# Designing an antibody Fv against a Veg family protein

Target, a Veg family protein from Bacilli: MPTTLSSIKKDLEGRIGSEIMLVAQTGRKRQTERKGILTETYPSVFVVDLDPDENSFERVSYSYSDVLTRTVEIEFIGQAV

Starting Fv, numbered sequentially along its heavy and light chains: VH: EVQLQQSGAELVKPGASVKLSCTASGFTYPSKRSHWVKQRPEQGLEWIGRISISKGSTKYDPKFQGKATITADTSSNSAYLQLSSLTSEDTAVYYCSRSFIFGTLHYWGQGTLVTVSA VL: DIQMTQSPSSLSASLGGKVTITCKASQDVYRFLAWYQHKPGKGPRLLIHYAKFLEPGIPSRFSGSGSGRDYSFSISNLEPEDIATYYCLQSFSLTTFGGGTKLEIK

Co-folded model of the target and the binder:
């Protein structure tokens, strides 16, 4: 598992197009489970296009530091290696 | 390795019902959506509906409301398609499929032929 | 619900050539669109998801593009194994296949 910001960024850059599950803390002992496609990476953030539950399009971003601190936990699903 | 094994061919009479099965193995995530797809002879693919295996919730294409019933059994990792009040229009190959996210149908069974004949 | 119009319904091409198939949605599907290959006697095979991403193990001579309502799929350097029927599928709202394109190679 990546343990630095740069290693997290490099890992995600190599996985653009992958189906991804995210578990994110919402700040009140609550977690948000989100599913989507990892579509883009930027210097500080990555972008996920969410599963359109209820027919709406939504795009979210998270920082690599959120992954490092485990504020956001990620798992790639549906990706054949 | 994910595998979807479908039940065997069916020869049935008009007005009857039939129940097809699809058993999955090799998945790493038990909470998956199972889909059914119809293909009539010399016709294209038609999505029938899907079930969320963990939640039991279903969605159907409006054309199949009242015709198709999709169920699942988590203990056997199986999904089922029941077709009621069969007519010649129901003669088709029926595929099961599984998706992770969205309705992208990643894995497919081999197909089950249903023939409706007097 | 969303209608998918796939064109052409059939086409014939030479080995080594290139073909392009299109799908037009009745409303925006926000790139929730996939492409499938279907050969007789087998279940369909996923080629491309989210309009443009190749599935693992699929040759790079297959490609997809598009956004909004308009999507394209191409096969370059056609090989005999590419004889099949190809379908688009939208999964933004329920799930809808295009009508299919039967590809023949002469």
């Amino acid at each position: 598992m990546p343990t630095t910001l740069s290693s997290i960024k490099k890992d995600l850059e190599g996985r653009i197009g992958s189906e991804i599950m995210l578990v994110a803390q919402t700040g009140r002992k609550r977690q948000t489970e989100r599913k989507g496609i990892l579509t883009e990476t930027y210097p500080s953030v990555f972008v996920v296009d969410l599963d359109p539950d209820e027919n709406s399009f939504e795009r979210v971003s998270y920082s690599y530091s959120d992954v490092l601190t485990r504020t956001v936990e990620i798992e790639f699903i549906g990706q054949a290696v | 390795e994910v595998q979807l094994q479908q039940s065997g061919a069916e020869l049935v009479k008009p007005g009857a019902s039939v129940k097809l099965s699809c058993t999955a193995s090799g998945f790493t995530y038990p909470s998956k959506r199972s889909h059914w797809v119809k293909q009539r002879p010399e016709q294209g693919l038609e999505w029938i509906g899907r079930i969320s295996i963990s939640k039991g919730s279903t969605k159907y294409d409006p054309k199949f409301q009242g015709k198709a019933t999709i169920t699942a059994d988590t203990s056997s990792n199986s999904a089922y398609l029941q077709l009621s009040s069969l007519t010649s229009e129901d003669t088709a190959v029926y595929y099961c499929s599984r998706s992770f996210i969205f309705g992208t149908l990643h894995y497919w069974g081999q197909g089950t032929l249903v023939t409706v004949s007097a | 619900d969303i209608q998918m119009t796939q064109s052409p319904s059939s086409l014939s091409a030479s080995l080594g050539g290139k073909v392009t198939i299109t799908c037009k949605a009745s409303q925006d599907v926000y790139r929730f669109l996939a492409w499938y290959q279907h050969k007789p006697g087998k279940g369909p095979r996923l080629l491309i998801h989210y309009a443009k991403f190749l599935e693992p193990g699929i040759p790079s001579r297959f490609s997809g593009s598009g956004s909004g309502r308009d999507y394209s799929f191409s096969i370059s350097n056609l090989e005999p194994e590419d004889i099949a029927t190809y379908y688009c599928l939208q999964s933004f709202s329920l799930t809808t296949f295009g009508g299919g394109t039967k590809l023949e190679i002469k």

Nothing here is measured in a lab: structures are predicted, and each effect is judged by the model's interface score.

## Heavy F100I

Problem: What happens when heavy F100I replaces a CDR-H3 ring with a branched side chain?

Solution: The mutant scores below the parent sequence, which is kept. Heavy F100 rests on target I77 and G78, whereas isoleucine reaches only I77. A shorter, β-branched side chain may fit this spot poorly.

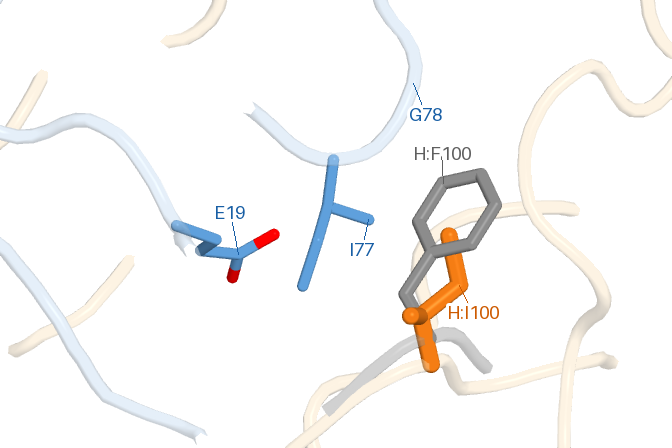
Heavy F100I, with the old side chain gray, the new one orange, and target E19, I77 and G78 blue. Throughout, dashed lines are the polar contacts of just the one model drawn; only those that persist from model to model count as bonds in the text.

## Heavy F100T and light H49Q

Problem: How does heavy F100T fare alongside the framework mutation light H49Q?

Solution: The pair underperforms in silico and is dropped. Threonine trades target I77 and G78 for a hydrogen bond to E19. Glutamine touches target I37 but loses histidine's hydrogen bond to the G17 backbone. Either exchange could be responsible.

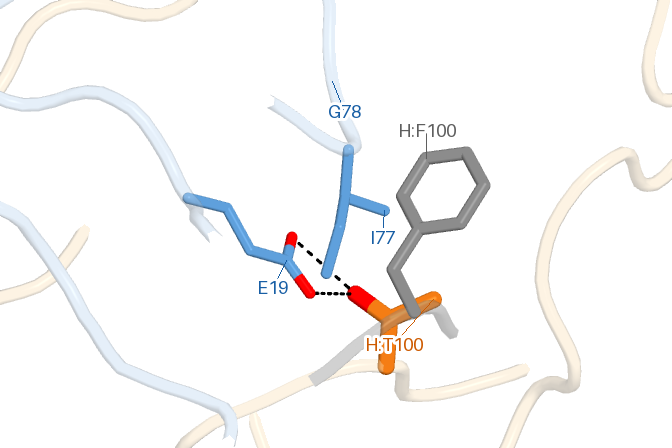
Heavy F100T with target E19, I77 and G78.

## Heavy F100R and light E55T

Problem: Heavy F100R adds a positive charge, and light E55T removes a negative one from CDR-L2. What follows?

Solution: The mutant scores about level with the parent sequence and is not adopted. Arginine forms a salt bridge with target E19, perhaps offsetting the lost contact with I77 and G78. Threonine grazes target Q79, where glutamate had no steady partner.

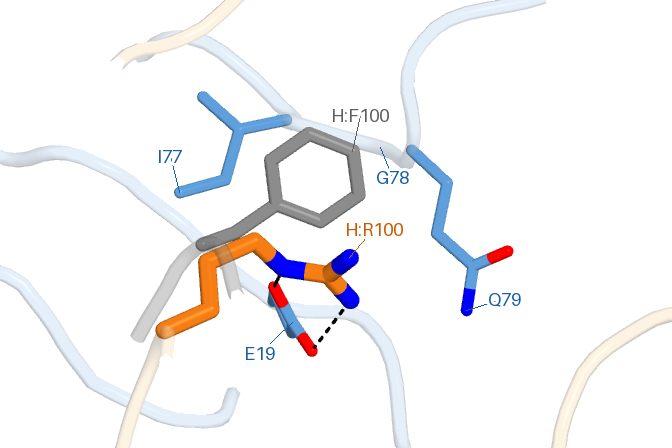
Heavy F100R with target E19, I77, G78 and Q79.

## Light Y30R

Problem: What does light Y30R do in CDR-L1?

Solution: It scores above the parent sequence and is carried forward. Tyrosine lay against target F57, while arginine only brushes P52. The pose shifts, and heavy I101 gains a backbone hydrogen bond to target E19 and contact with I20. The benefit may come from this repositioning more than from arginine's own contact.

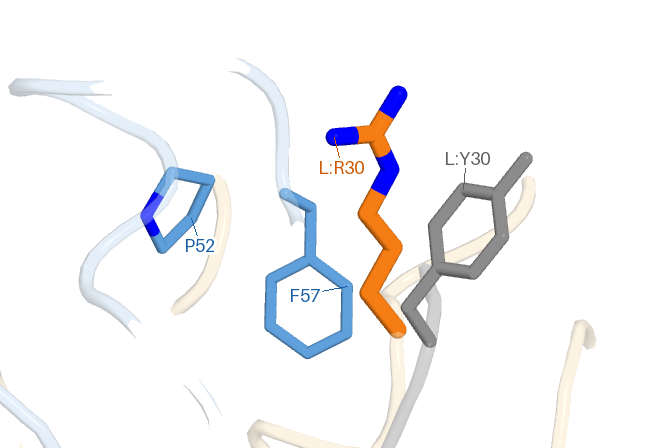
Light Y30R with target P52 and F57.

## Heavy Y29T/I101L

Problem: Heavy Y29T/I101L shrinks a CDR-H1 residue and reshapes one in CDR-H3. How does it compare?

Solution: The mutant is superior by the score and becomes the parent sequence. Threonine gives up tyrosine's contacts with target F76 but keeps I77. Leucine retains isoleucine's partners, adding target M21 and a backbone hydrogen bond to K35. A closer fit against the target's strands is plausible, though neither mutation is tested alone.

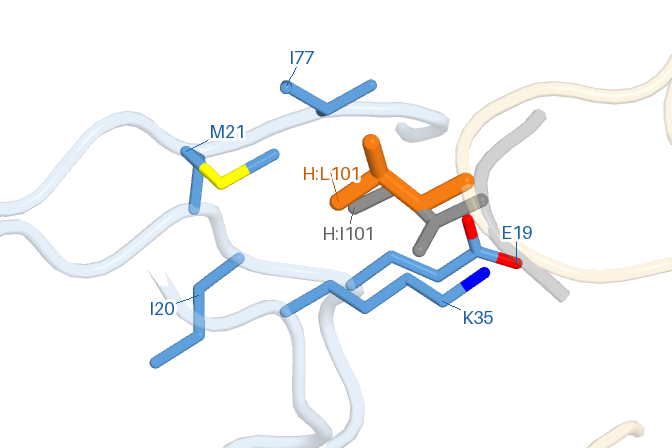
Heavy I101L with target E19, I20, M21, K35 and I77.

## Heavy L101N/F102Y and light F32M

Problem: What comes of combining heavy L101N/F102Y in CDR-H3 with light F32M in CDR-L1?

Solution: The mutant scores far below the parent sequence and is discarded. In the parent, heavy L101 and F102 cover the target strands around E19 and K35, and light F32 meets target P52. The mutant cannot be placed reliably, so lost hydrophobic contact is only a possible cause.

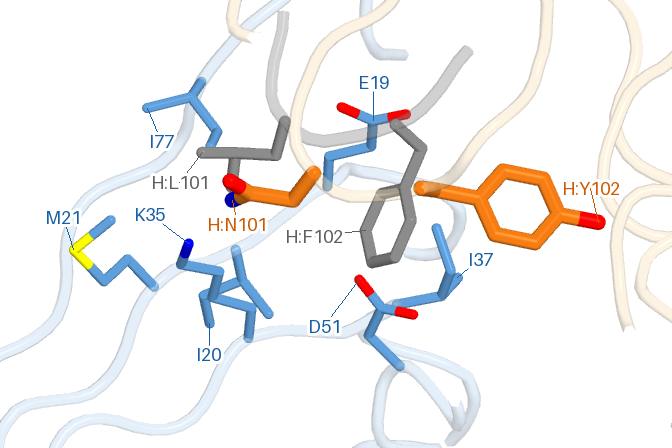
Heavy L101N/F102Y with target residues including E19, M21, K35 and I37.

## Heavy L101R/F102Y and light F53H

Problem: How does heavy L101R/F102Y behave with light F53H in CDR-L2?

Solution: It underperforms severely in silico, and the parent sequence stays. Arginine puts a charge where leucine lay beside target M21, K35 and I77, while histidine replaces a nonpolar ring on I16, G17 and T39. With no trustworthy pose, the contacts cannot single out a cause.

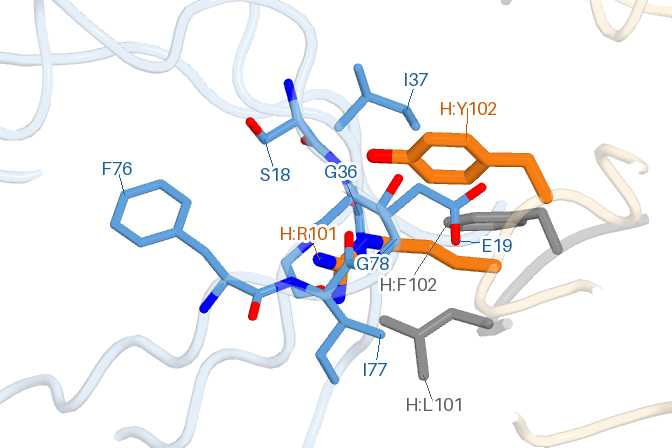
Heavy L101R/F102Y laid onto the earlier pose, with target residues including E19, I20, I37 and I77.

## Heavy F100S and light Y50L/F53S

Problem: What if heavy F100S and light Y50L/F53S replace three aromatic rings?

Solution: The result is far inferior by the score and is set aside. In the parent sequence, heavy F100 meets target I77, light Y50 meets target I37 and D49, and light F53 meets target I16. The model finds no dependable arrangement without these rings.

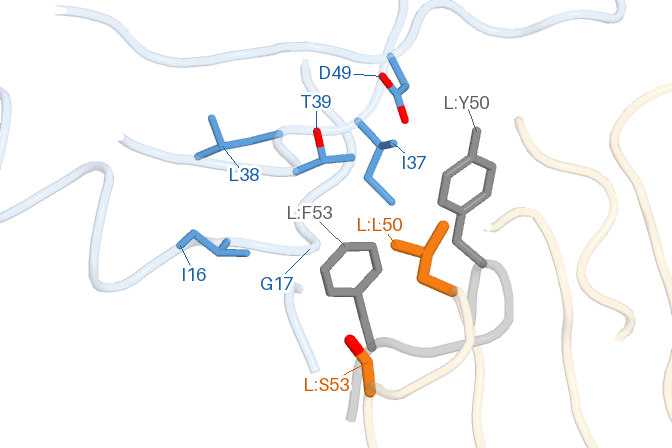
Light Y50L/F53S with target residues including I16, G17, I37 and D49.

## Light Y50L

Problem: What does light Y50L, in CDR-L2, do on its own?

Solution: It too scores far below the parent sequence and is rejected. Tyrosine lies against target I37 and D49 and hydrogen-bonds to D49, whereas leucine leaves the pose uncertain. Hydrophobicity alone seems insufficient, which points to the ring, its hydroxyl or both.

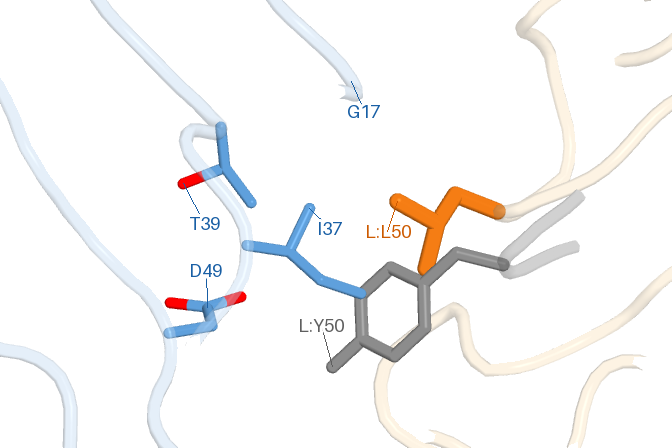
Light Y50L with target G17, I37, T39 and D49.

## Heavy F100L/F102D and light F53N

Problem: Heavy F100L/F102D and light F53N exchange three phenylalanines. How does the design respond?

Solution: It underperforms by a wide margin in silico and is not kept. In a shifted pose, leucine meets target Q79 instead of I77 and G78. Aspartate keeps target I37 but loses E19, K35 and G36. Asparagine swaps the ring's contacts for a hydrogen bond to the target I16 backbone. Reduced nonpolar coverage may explain the drop.

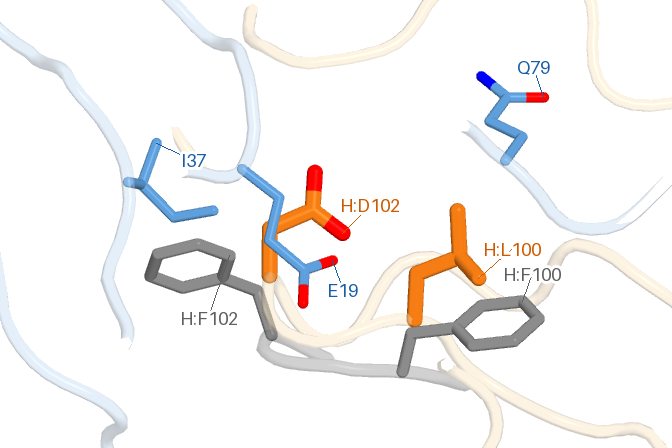
Heavy F100L/F102D with target E19, I37 and Q79, the old binder laid onto the new pose.

## Heavy L101V and light H49N/Y50V

Problem: What is the effect of the smaller side chains in heavy L101V and light H49N/Y50V?

Solution: The mutant scores far below the parent sequence, which stands. The original residues reach target M21, G17 and D49, respectively, among others. Shorter ones may fall short, but the predicted pose is too uncertain to tell.

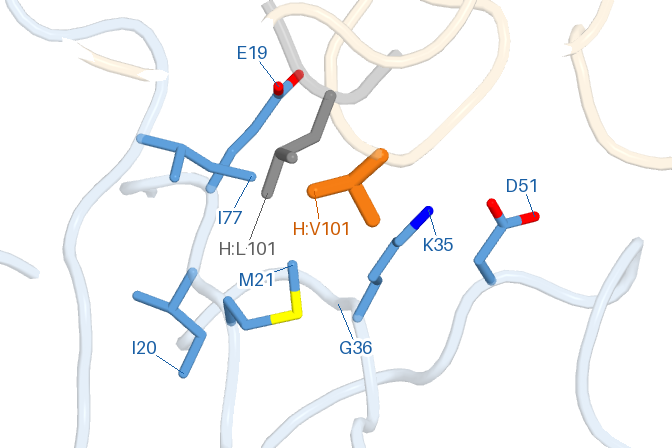
Heavy L101V with target residues including E19, M21, K35 and I77.

## Light R31K/Y50F

Problem: Light R31K/Y50F keeps a positive charge and a ring but removes a hydroxyl. Does it matter?

Solution: The mutant is comparable by the score, and the parent sequence is retained. Lysine loses arginine's salt bridge to target D49 and sits near the like-charged R59. Phenylalanine contacts target I37, T39 and D49 without the hydrogen bond. Set beside light Y50L, this suggests that the ring matters more than the hydroxyl.

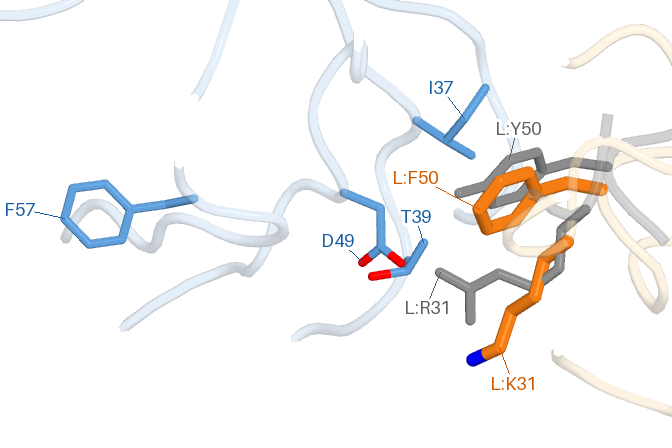
Light R31K/Y50F with target I37, T39, D49 and F57.

## Heavy H106K

Problem: How does heavy H106K fare in CDR-H3?

Solution: It is inferior by the score and is dropped. Histidine hydrogen-bonds to target E19 and the G78 backbone, while lysine merely skims G78. Backbone hydrogen bonds from heavy L101 to target K35 and from heavy F102 to target E19 also disappear, so histidine may help position the loop.

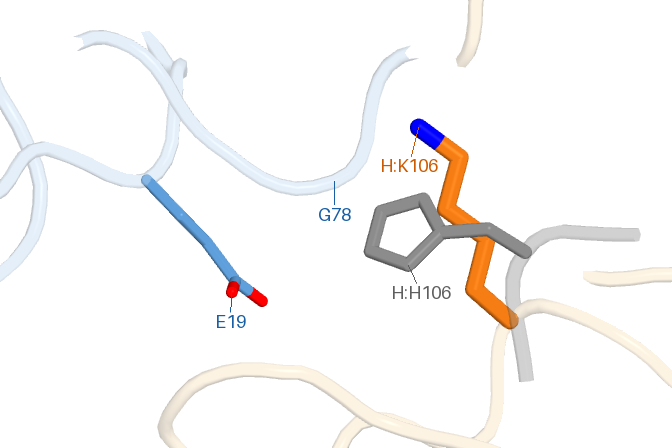
Heavy H106K with target E19 and G78.

## Light R30V/R31F

Problem: What happens when light R30V/R31F makes two CDR-L1 positions nonpolar?

Solution: The mutant greatly underperforms the parent sequence in silico and is discarded. Valine meets target F57 in place of faint contacts with P52 and S56. Phenylalanine loses the salt bridge to target D49 and finds no steady partner. Positive charge probably suits this acidic region, although light R31K/Y50F tolerates losing that same bridge.

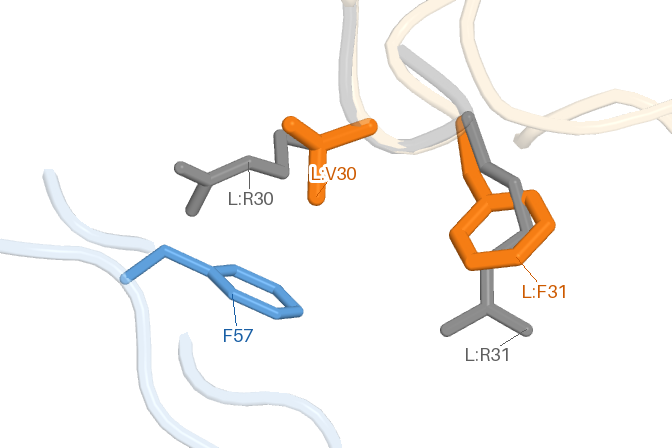
Light R30V/R31F with target F57, the old binder laid onto the new pose.

## Heavy F102K and light F32W/E55Q

Problem: What results from heavy F102K together with light F32W/E55Q?

Solution: This mutant outperforms the parent sequence in silico and replaces it. The pose shifts: phenylalanine lay on the target's strands, but lysine runs along the D51, P52 and D53 loop and forms a salt bridge with D53. The larger tryptophan keeps target P52 and adds I37 and D51, while glutamine gains a faint touch on Q79. Charge pairing and broader ring contact may both help, but their shares are unknown.

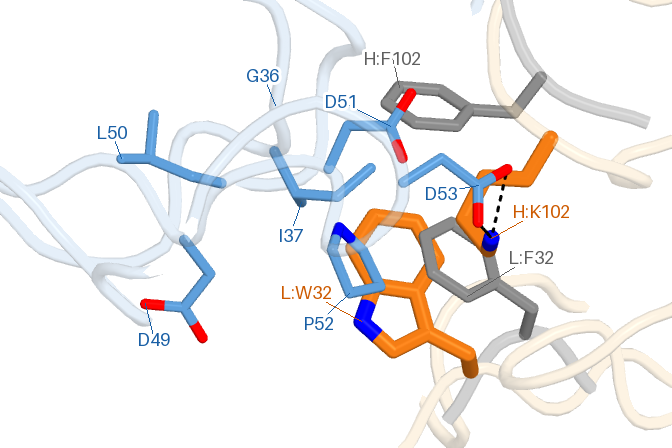
Heavy F102K and light F32W with target residues including I37, D51, P52 and D53.

## Heavy F100V and light F53S

Problem: How does the new parent sequence take heavy F100V with light F53S?

Solution: The mutant scores below it and is left behind. Valine keeps target I77 and gains K35 but loses G78. Serine hydrogen-bonds to the target G17 backbone but gives up I16 and I37. The new contacts apparently do not make up for those of the rings.

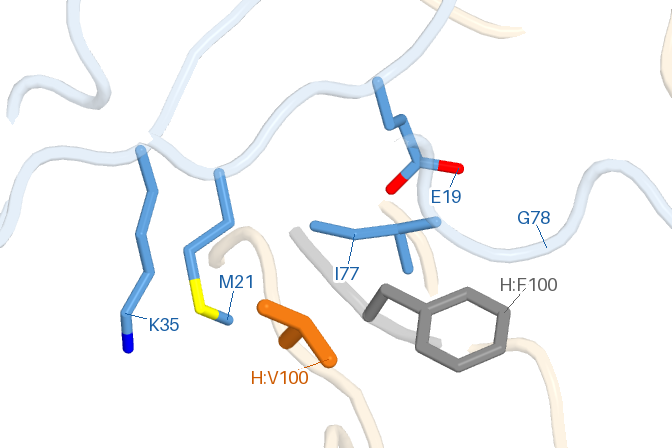
Heavy F100V with target residues including K35, I77 and G78.

## Heavy F100Y

Problem: What does the added hydroxyl of heavy F100Y change?

Solution: The mutant roughly ties with the parent sequence by the score and is not adopted. Tyrosine rests on target I77 and G78 just as phenylalanine does, and its hydroxyl gains no hydrogen bond to the target.

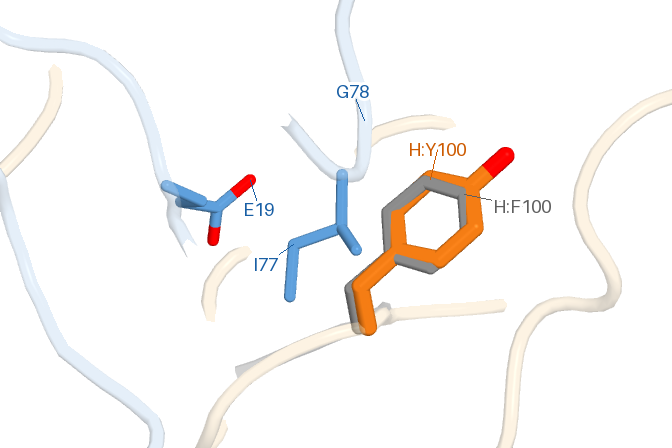
Heavy F100Y with target E19, I77 and G78.

## Heavy Y29T/I101L/F102K and light Y30R/F32W/E55Q

The best design carries these six mutations. It scores far above the starting Fv, and its interface is predicted with confidence.

Final sequence: VH: EVQLQQSGAELVKPGASVKLSCTASGFTTPSKRSHWVKQRPEQGLEWIGRISISKGSTKYDPKFQGKATITADTSSNSAYLQLSSLTSEDTAVYYCSRSFLKGTLHYWGQGTLVTVSA VL: DIQMTQSPSSLSASLGGKVTITCKASQDVRRWLAWYQHKPGKGPRLLIHYAKFLQPGIPSRFSGSGSGRDYSFSISNLEPEDIATYYCLQSFSLTTFGGGTKLEIK

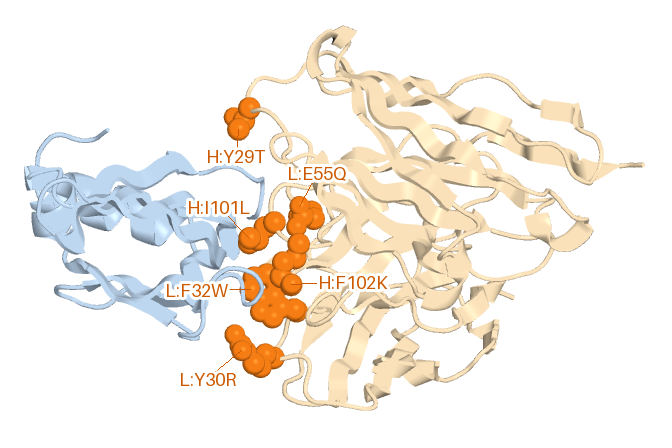
The final complex, with the target pale blue, the binder pale orange and side chains that differ from the start as orange spheres.

## What this target wants

The predictions favor an aromatic ring at light 50, over target I37, T39 and D49, and histidine at heavy 106, hydrogen-bonded to target E19. Single mutations support both, as well as arginine over tyrosine at light 30. At heavy 100, phenylalanine and tyrosine serve about equally against target I77 and G78, and arginine is tolerated alongside light E55T.

Evidence from combined mutations is less direct. It favors leucine at heavy 101 against the target's strands, tryptophan at light 32 by target P52, and phenylalanine at light 53 by target I16. Positive side chains appear to suit the target's acidic D49, D51 and D53, which pair with light R31, heavy R33 and heavy K102.

The predictions argue against aliphatic residues at light 50, β-branched residues at heavy 100 and lysine at heavy 106. They also disfavor making light 30 and 31 both nonpolar, pairing a polar heavy 101 with heavy F102Y, and removing several interface rings at once.